The target is the ribonuclease P protein component from Candidatus Absconditabacteria.

Target sequence: MLKKRYKLTGKDINFLFKKQNIVHGKYFSFFWFYQYPNRKYNQFAFQVPLKLSKKATTRNFIKRQLFEYIKKKQYEKKTFNGGYYKVFIVFNKKTIAFLKENVESEQKKLIKEQILDFFAFSFNNLNKFLGKR

Starting nanobody, numbered sequentially along the chain: QVQLVESGGGLVQPGGSLRLSCAASGSIPFVYDMGWYRQAPGEQRESVASMAFNGDIDYADSVKGRFTISRDNAKNTVALQMNSLKPEDTAVYYCHAEIFRNVPLLDYWGQGTQVTVSS

This is the structural model for those sequences.
Amino acid sequence: MLKKRYKLTGKDINFLFKKQNIVHGKYFSFFWFYQYPNRKYNQFAFQVPLKLSKKATTRNFIKRQLFEYIKKKQYEKKTFNGGYYKVFIVFNKKTIAFLKENVESEQKKLIKEQILDFFAFSFNNLNKFLGKR
Amino acid sequence: QVQLVESGGGLVQPGGSLRLSCAASGSIPFVYDMGWYRQAPGEQRESVASMAFNGDIDYADSVKGRFTISRDNAKNTVALQMNSLKPEDTAVYYCHAEIFRNVPLLDYWGQGTQVTVSS
Repeated sequence: MLKKRYKLTGKDINFLFKKQNIVHGKYFSFFWFYQYPNRKYNQFAFQVPLKLSKKATTRNFIKRQLFEYIKKKQYEKKTFNGGYYKVFIVFNKKTIAFLKENVESEQKKLIKEQILDFFAFSFNNLNKFLGKR
Repeated sequence: QVQLVESGGGLVQPGGSLRLSCAASGSIPFVYDMGWYRQAPGEQRESVASMAFNGDIDYADSVKGRFTISRDNAKNTVALQMNSLKPEDTAVYYCHAEIFRNVPLLDYWGQGTQVTVSS
């Protein structure tokens, strides 16, 4: 549902790893960099790790919830202190442990509630960081 | 292209100490987690200690309070200080890293270093 133009490529993600600008939220960490000056939008990506779930359907469900949240909040279109960014979102190790029981028992409603609460809380840390720049 | 290079194993008496070291080298985009596994003869390889890029640490219950993991993110190194060693700690210890390479996290393993705790 979030359009492909608002998603990072593998090349973008490797670039973000090289730059190592990282904001550590409680549940997620964010690799970030300035968007190209000619692009008036933010771009996002993340990977749901295999260690959270070996089932592709479960990983895709989690990915969809996170992208739907970004779209619902219109974060691909909002400025942060007048700027736009590339952001790669990484699950913190403790977050995987917190989610594991509900993921293993395939409690989709509980998984959705947990992941969105965790993401919203952690994204607030990023938002505050980028707002002060 | 990525290599994990271990050092520090050996023979030690019960109650003794050893320090294991491991460095990741090569073309490394990002190291997510680094740590140590061990395997005794006839047993499955088991996690001992790990530290993620954000500082989160996990220890196996059997080593808590005796082993201390440390990590230098800039150098992609991890170390394991092993104190109050017991015969049950005898195993081959493997450095392990989860590294982002072309997007998915991939597991990398060292060659292993023998730790023997014996009178």

All structures and outcomes described here are computed predictions, not experimental measurements.

## Step 1: Positions 54, 58 and 98

Here is what N54R+D58N+E98D does to the starting binder: it sharply lowers predicted affinity. In the starting design, binder Asn54 rests against target His24, while binder Asp58 and Glu98 form salt bridges with target Lys93 and Lys51, respectively. The variant cannot be placed reliably on the target. Adding a positive charge, removing a negative one and shortening an acidic side chain may all suit this lysine-rich surface poorly.

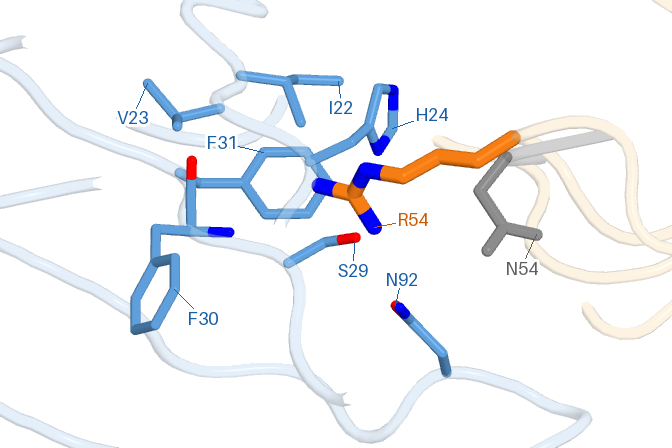
N54R near target His24 and Asn92, overlaid on the earlier pose, with the old side chain gray, the new one orange and target residues blue. Only one of the repeated predictions is pictured each time, with dashes for its possible hydrogen bonds; the text goes by what most predictions agree on, which may be fewer bonds.

## Step 2: Positions 53, 54 and 98

Incorporating F53T+N54T+E98Y is predicted to reduce affinity greatly. Binder Phe53 normally lies against target His24, Ser29 and Val90, a patch that threonine is probably too small to cover. Tyrosine at binder position 98 also lacks the charge that pairs with target Lys51. No dependable binding mode emerges, and neither effect can be separated from that of N54T.

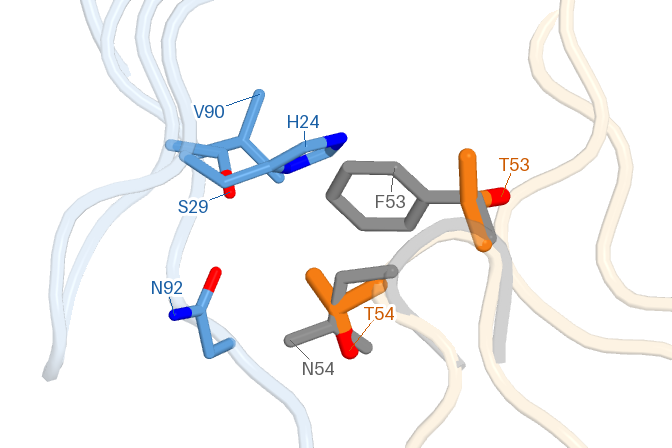
F53T+N54T overlaid on the earlier pose, beside target His24, Ser29, Val90 and Asn92.

## Step 3: Positions 32 and 50

The Y32R+S50G variant's predicted affinity for the target falls steeply. Binder Tyr32 contacts target Val90 and hydrogen-bonds to the target backbone at Phe91 and Lys93, and binder Ser50 also hydrogen-bonds to that lysine. The variant's placement is uncertain, plausibly because glycine removes a hydroxyl partner for the lysine while arginine brings a like charge close to it.

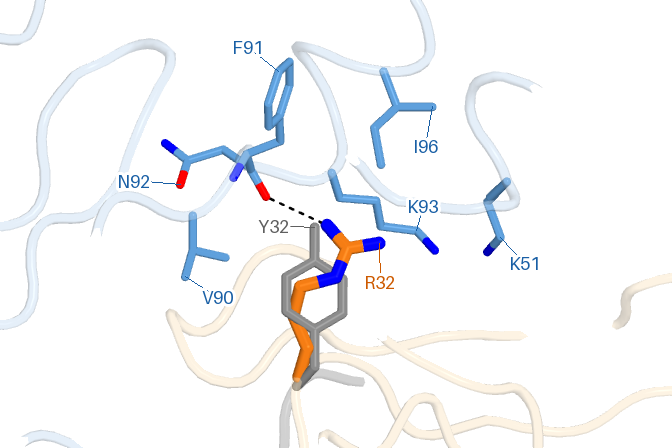
Y32R among target Lys51, Val90, Phe91 and Lys93.

## Step 4: Positions 53 and 57

F53Y+I57E leaves this binder with much lower predicted affinity. One mutation adds a hydroxyl to the ring beside target Val90, and the other puts a charge on a residue that only grazes target Lys94. With no trustworthy pose for the variant, the contacts cannot show which matters more.

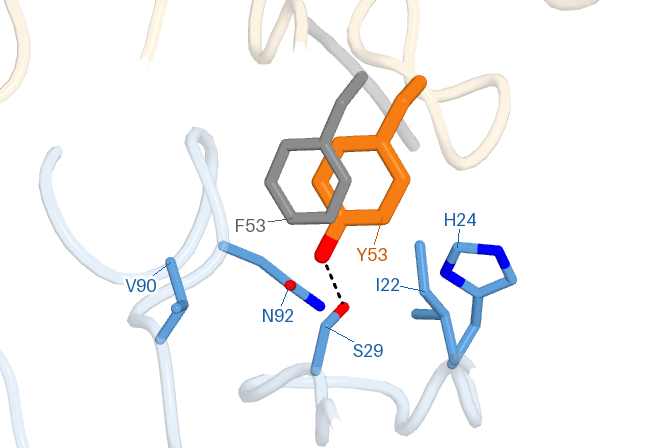
F53Y beside target His24, Ser29, Val90 and Asn92.

## Step 5: Positions 29, 54 and 102

Incorporating P29S+N54D+N102D is expected to boost affinity. Each new binder residue keeps its predecessor's partner: Ser29 lies against target Phe17, Asp54 meets target His24, and Asp102 brushes target Asn14. Elsewhere, binder Asp58 loses its salt bridge to target Lys93.

These contacts do not explain the gain, although added negative charge may complement the basic target, and replacing proline may relax CDR1. All three mutations are carried forward in the best design so far.

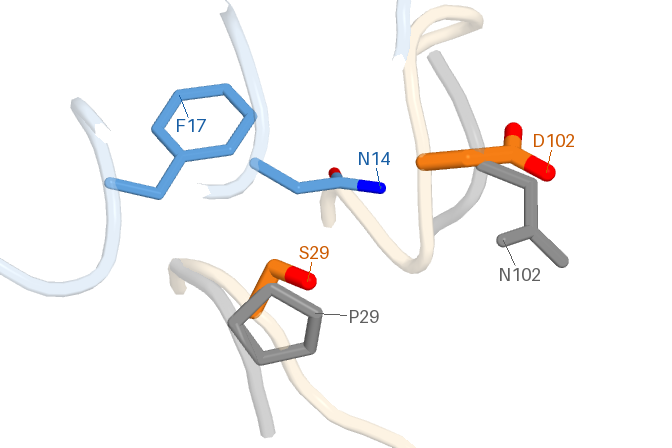
P29S+N102D with target Asn14 and Phe17.

## Step 6: Positions 53, 102 and 103

The F53M+D102T+V103E variant's computed affinity drops far below that of the best design so far. Flexible methionine replaces the flat ring facing target His24 and Val90, and glutamate replaces binder Val103, which sits against target Ile13. The complex is no longer well defined, perhaps because both nonpolar contacts suffer, though the charge lost at binder position 102 could also contribute.

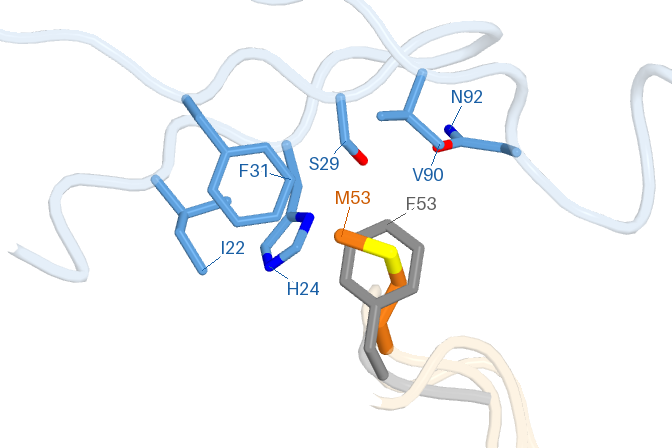
F53M near target His24, Ser29, Phe31 and Val90.

## Step 7: Positions 29, 30 and 50

The effect of S29F+F30S+S50M is a large loss of predicted affinity. Binder Phe30 ordinarily nestles among target Phe17, Ile22 and Phe31, a hydrophobic cluster that serine is unlikely to fill. Methionine at binder position 50 also removes the hydroxyl that bonds to target Lys93. No convincing pose remains, so a new ring at binder position 29 apparently cannot compensate.

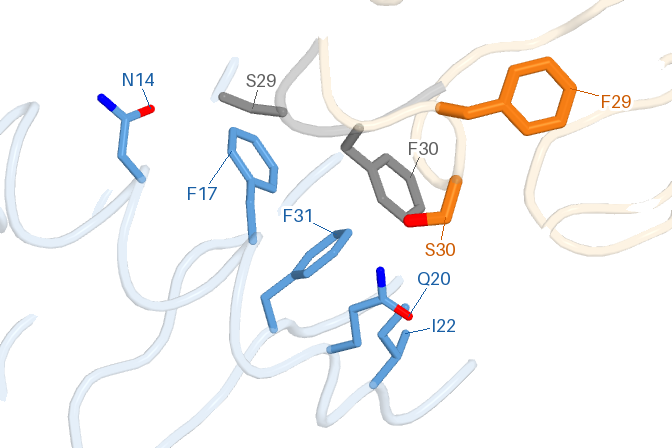
S29F+F30S superimposed on the earlier pose, with target Phe17, Ile22 and Phe31.

## Step 8: Positions 56 and 103

Introducing D56Y+V103S is predicted to reduce affinity. In the best design so far, binder Asp56 forms a salt bridge with target Lys94. Tyrosine lies along target Lys93 and Lys94 but cannot pair with their charges. Binder Ser103 trades valine's contact with target Ile13 for a glancing one with target Gln47, and binder Phe30 loses touch with target Ile22. Both ionic and hydrophobic losses probably count.

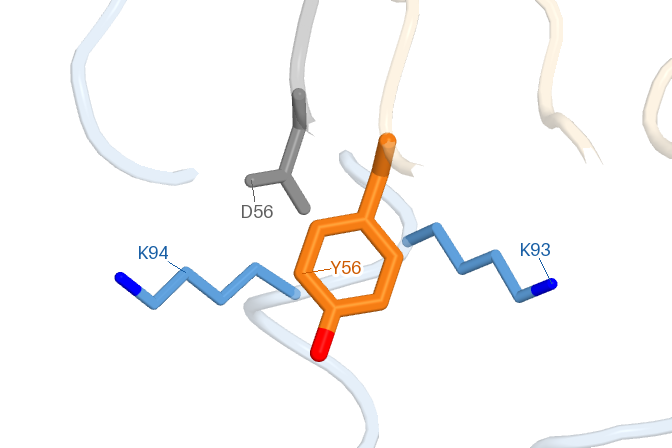
D56Y beside target Lys93 and Lys94.

## Step 9: Positions 53, 54 and 56

The F53Y+D54Q+D56M variant's modelled affinity decreases sharply. The mutations alter the binder residues lying against target His24 and remove the salt bridge to target Lys94, leaving no credible docking arrangement. Stripping negative charge from CDR2 is a reasonable explanation, though the added tyrosine hydroxyl may share responsibility.

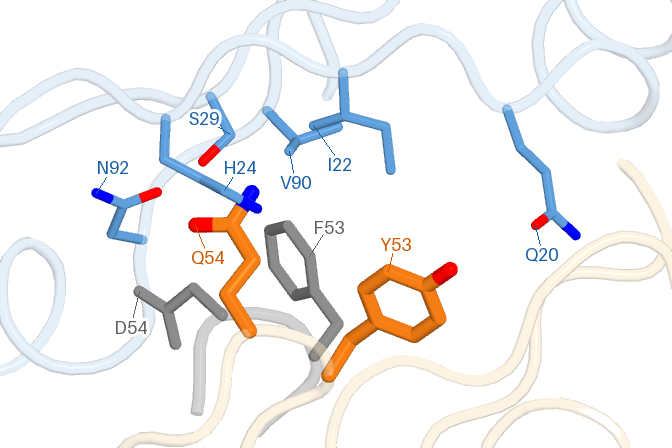
F53Y+D54Q laid over the earlier pose, near target His24, Ser29, Val90 and Asn92.

## Step 10: Positions 29 and 33

Here is what S29Y+D33E does: it lowers predicted affinity. Binder Tyr29 keeps serine's contact with target Phe17 and also reaches target Asn14 and Lys18. Binder Glu33 preserves aspartate's salt bridge to target Lys93, and binder Asp58 regains its own.

Against these additions, binder Val103 comes away from target Ile13. The larger side chains may shift the loops, but the contacts alone do not clearly account for the decline.

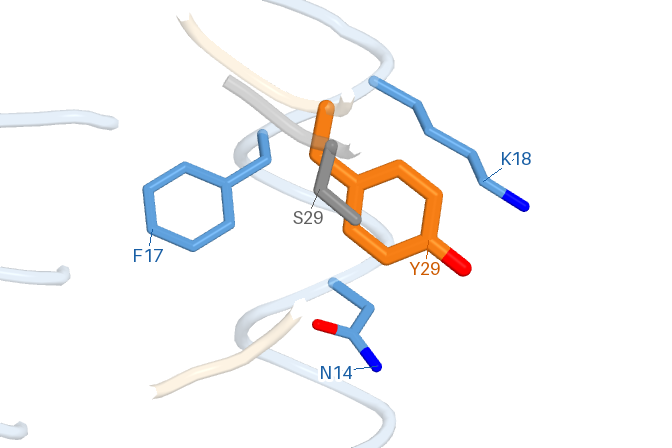
S29Y with target Asn14, Phe17 and Lys18.

## Step 11: Positions 29, 33 and 53

Incorporating S29Y+D33E+F53Y is expected to reduce affinity greatly. Binder Tyr29, Glu33 and Asp58 behave as in step 10. Binder Tyr53 stays against target His24 and Ser29 and hydrogen-bonds to target Ser29 and Asn92, but gives up phenylalanine's contact with target Val90.

Only F53Y distinguishes this variant from the previous one, so it appears costly in this background. New hydrogen bonds, which must compete with water, may not repay a lost hydrophobic contact.

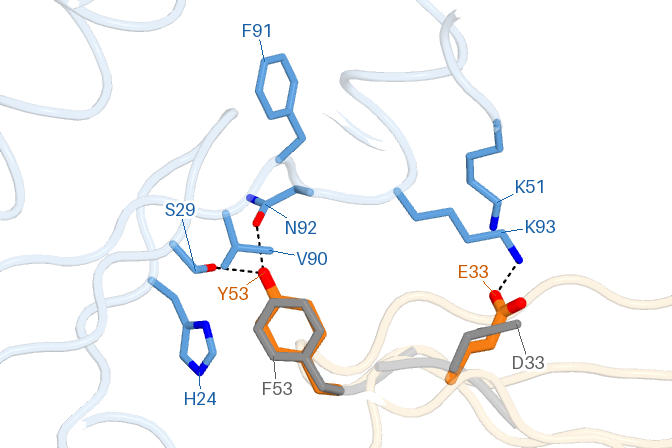
D33E+F53Y among target His24, Ser29, Val90, Asn92 and Lys93.

## Step 12: Positions 29 and 54

The S29A+D54I variant's predicted affinity falls by a wide margin. Binder Ser29 and Asp54, which adjoin target Phe17 and His24 respectively, both become nonpolar, and the binding geometry becomes uncertain. Branched, uncharged isoleucine may fit poorly beside the histidine, but the missing serine hydroxyl could matter too.

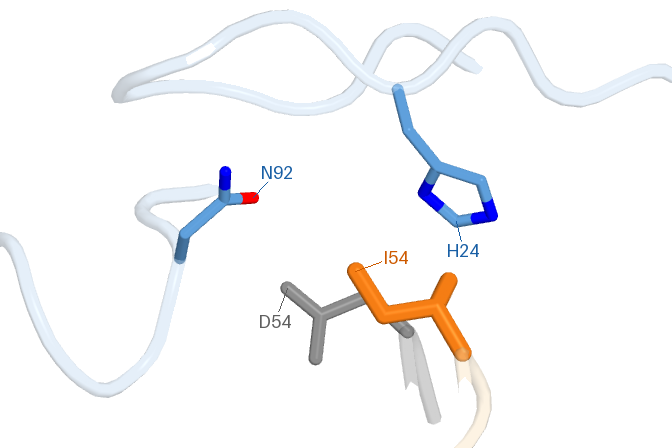
D54I overlaid on the earlier pose, beside target His24 and Asn92.

## Step 13: Positions 29 and 53

S29R+F53P severely weakens this design's predicted binding. Proline removes the ring that covers target His24, Ser29 and Val90, and may distort the CDR2 backbone. Arginine adds bulk and positive charge where a small serine meets target Phe17. Either could explain why the variant has no reliable placement.

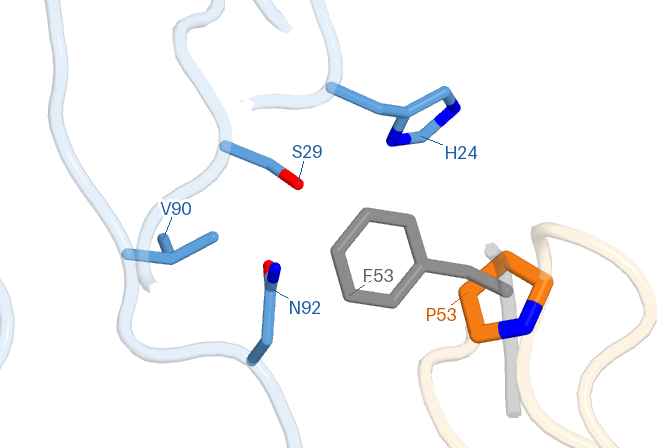
F53P superimposed on the earlier pose, with target His24, Ser29, Val90 and Asn92.

## Step 14: Positions 52, 98 and 101

Introducing A52G+E98A+R101V is predicted to cut affinity sharply. Binder Ala52 normally touches target Lys93, binder Glu98 pairs with target Lys51, and binder Arg101 only skims target Asn14. The variant's pose is unresolved. The lost salt bridge is a plausible cause, consistent with steps 1 and 2, although none of these variants changes binder Glu98 alone.

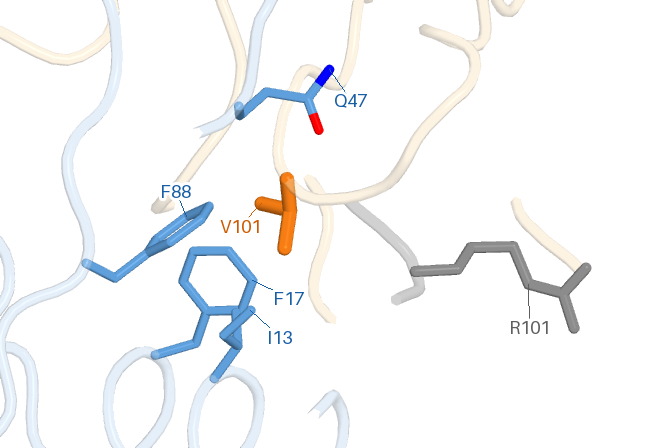
R101V laid over the earlier pose, near target Ile13, Phe17, Gln47 and Phe88.

## Step 15: Positions 53 and 104

The F53Y+P104Q variant's predicted affinity is roughly maintained. Binder Tyr53 again exchanges contact with target Val90 for hydrogen bonds to target Ser29 and Asn92. Binder Gln104 has no lasting partner, whereas proline brushes target Gln47, and binder Ser29 gains a hydrogen bond to target Asn14.

The cost of tyrosine thus seems to depend on the accompanying mutations. With no clear gain, the step 5 variant remains the best design so far.

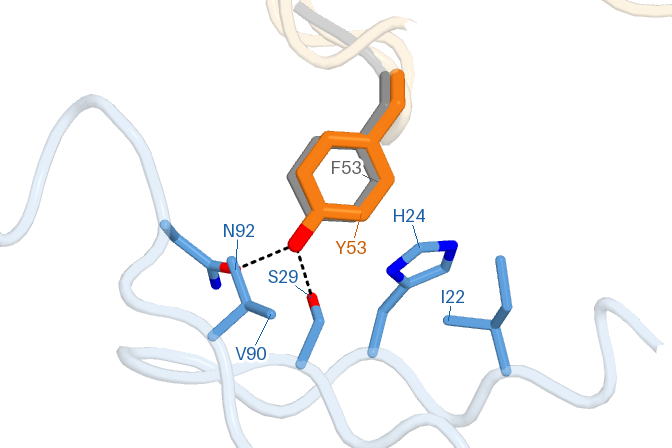
F53Y with target Ile22, His24, Ser29, Val90 and Asn92.

## Step 16: Positions 32 and 56

The effect of Y32T+D56S is a steep drop in computed affinity. Threonine is probably too short to reproduce binder Tyr32's hydrogen bonds to the target backbone at Phe91 and Lys93, and serine cannot replace binder Asp56's salt bridge to target Lys94. As in step 3, a variant lacking this tyrosine has no well-defined pose.

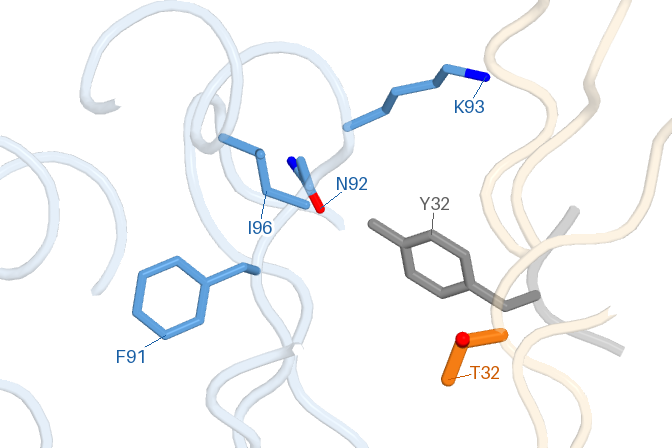
Y32T near target Phe91, Asn92, Lys93 and Ile96.

## Step 17: Positions 53 and 54

Incorporating F53N+D54N is expected to reduce affinity greatly. Binder Asn53 only grazes target His24 and loses the ring's contacts with target Ser29 and Val90. Binder Asn54, the starting residue restored, still rests against target His24. The uncovered patch is the likelier cause, though the lost charge may add to it.

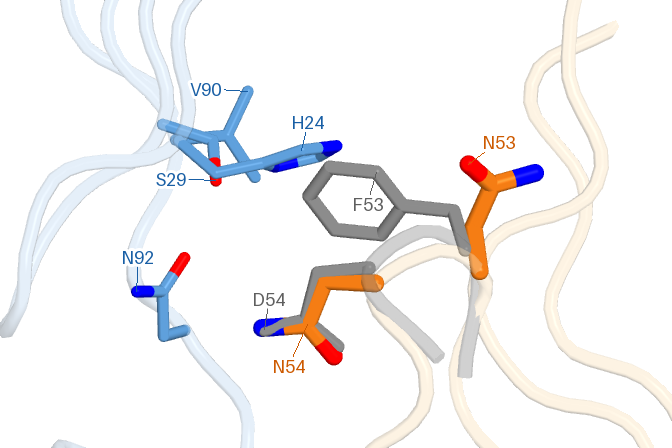
F53N+D54N beside target His24, Ser29, Val90 and Asn92.

## Step 18: Positions 102 and 104

The D102N+P104R variant's predicted affinity increases, and both mutations are kept. Binder Asn102 hydrogen-bonds to target Asn14, which aspartate only brushes; an amide can donate hydrogen bonds as well as accept them. Binder Arg104 gives up proline's faint contact with target Gln47 and finds no stable partner, while binder Phe53 now also reaches target Phe31.

The starting binder has Asn102 without this hydrogen bond, so replacing the proline may help by letting CDR3 settle differently. Neither mutation can be credited alone.

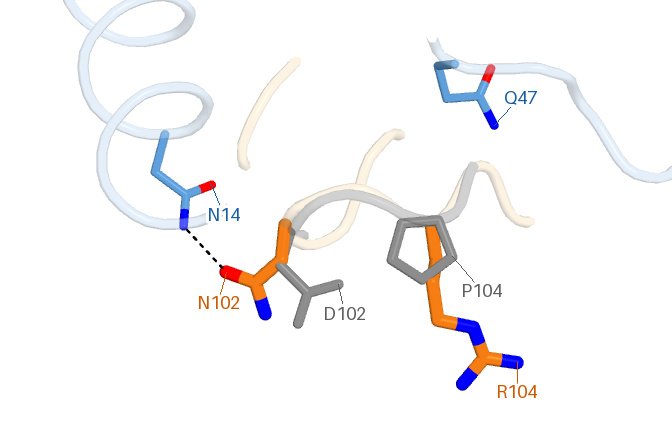
D102N+P104R with target Asn14 and Gln47.

## The resulting design

The best design overall is the step 18 variant. It differs from the start by P29S+N54D+P104R and is predicted to bind far better, with a confidently modelled interface.

Final sequence: QVQLVESGGGLVQPGGSLRLSCAASGSISFVYDMGWYRQAPGEQRESVASMAFDGDIDYADSVKGRFTISRDNAKNTVALQMNSLKPEDTAVYYCHAEIFRNVRLLDYWGQGTQVTVSS

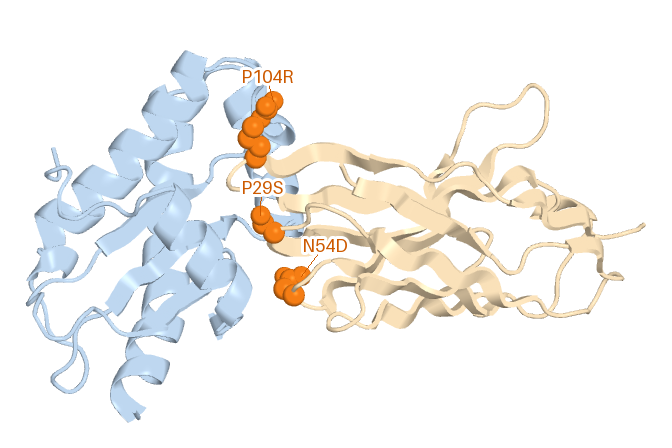
The whole final complex, with the target pale blue, the binder pale orange and the side chains changed by P29S+N54D+P104R as orange spheres.

## What this target wants from a binder

The predictions favor an aromatic core. Binder Phe30 fits among target Phe17, Gln20, Ile22 and Phe31, and binder Phe53 covers target His24, Ser29, Phe31 and Val90. Binder Tyr32 supplies both a ring against target Val90 and hydrogen bonds to the target backbone. Binder Phe100 and Val103 extend the nonpolar surface to target Phe17 and Ile13, respectively.

Around this core, they favor acidic partners for the lysines: binder Asp33 for target Lys93, binder Asp56 for target Lys94 and binder Glu98 for target Lys51. Compact side chains complete the fit, with binder Ser50 and Ala52 at target Lys93, binder Asp54 at target His24, and binder Ser29 and Asn102 hydrogen-bonding to target Asn14.

The predictions argue against replacing the rings at binder positions 30, 32 and 53 with nonaromatic residues, neutralizing the acids at 54, 56 and 98, or adding bulk at 29. Even tyrosine at binder position 53 at best breaks even. Because the mutations come in groups, most of these preferences are inferences, but together they suggest that new contacts seldom make up for disturbing the aromatic core or its flanking salt bridges.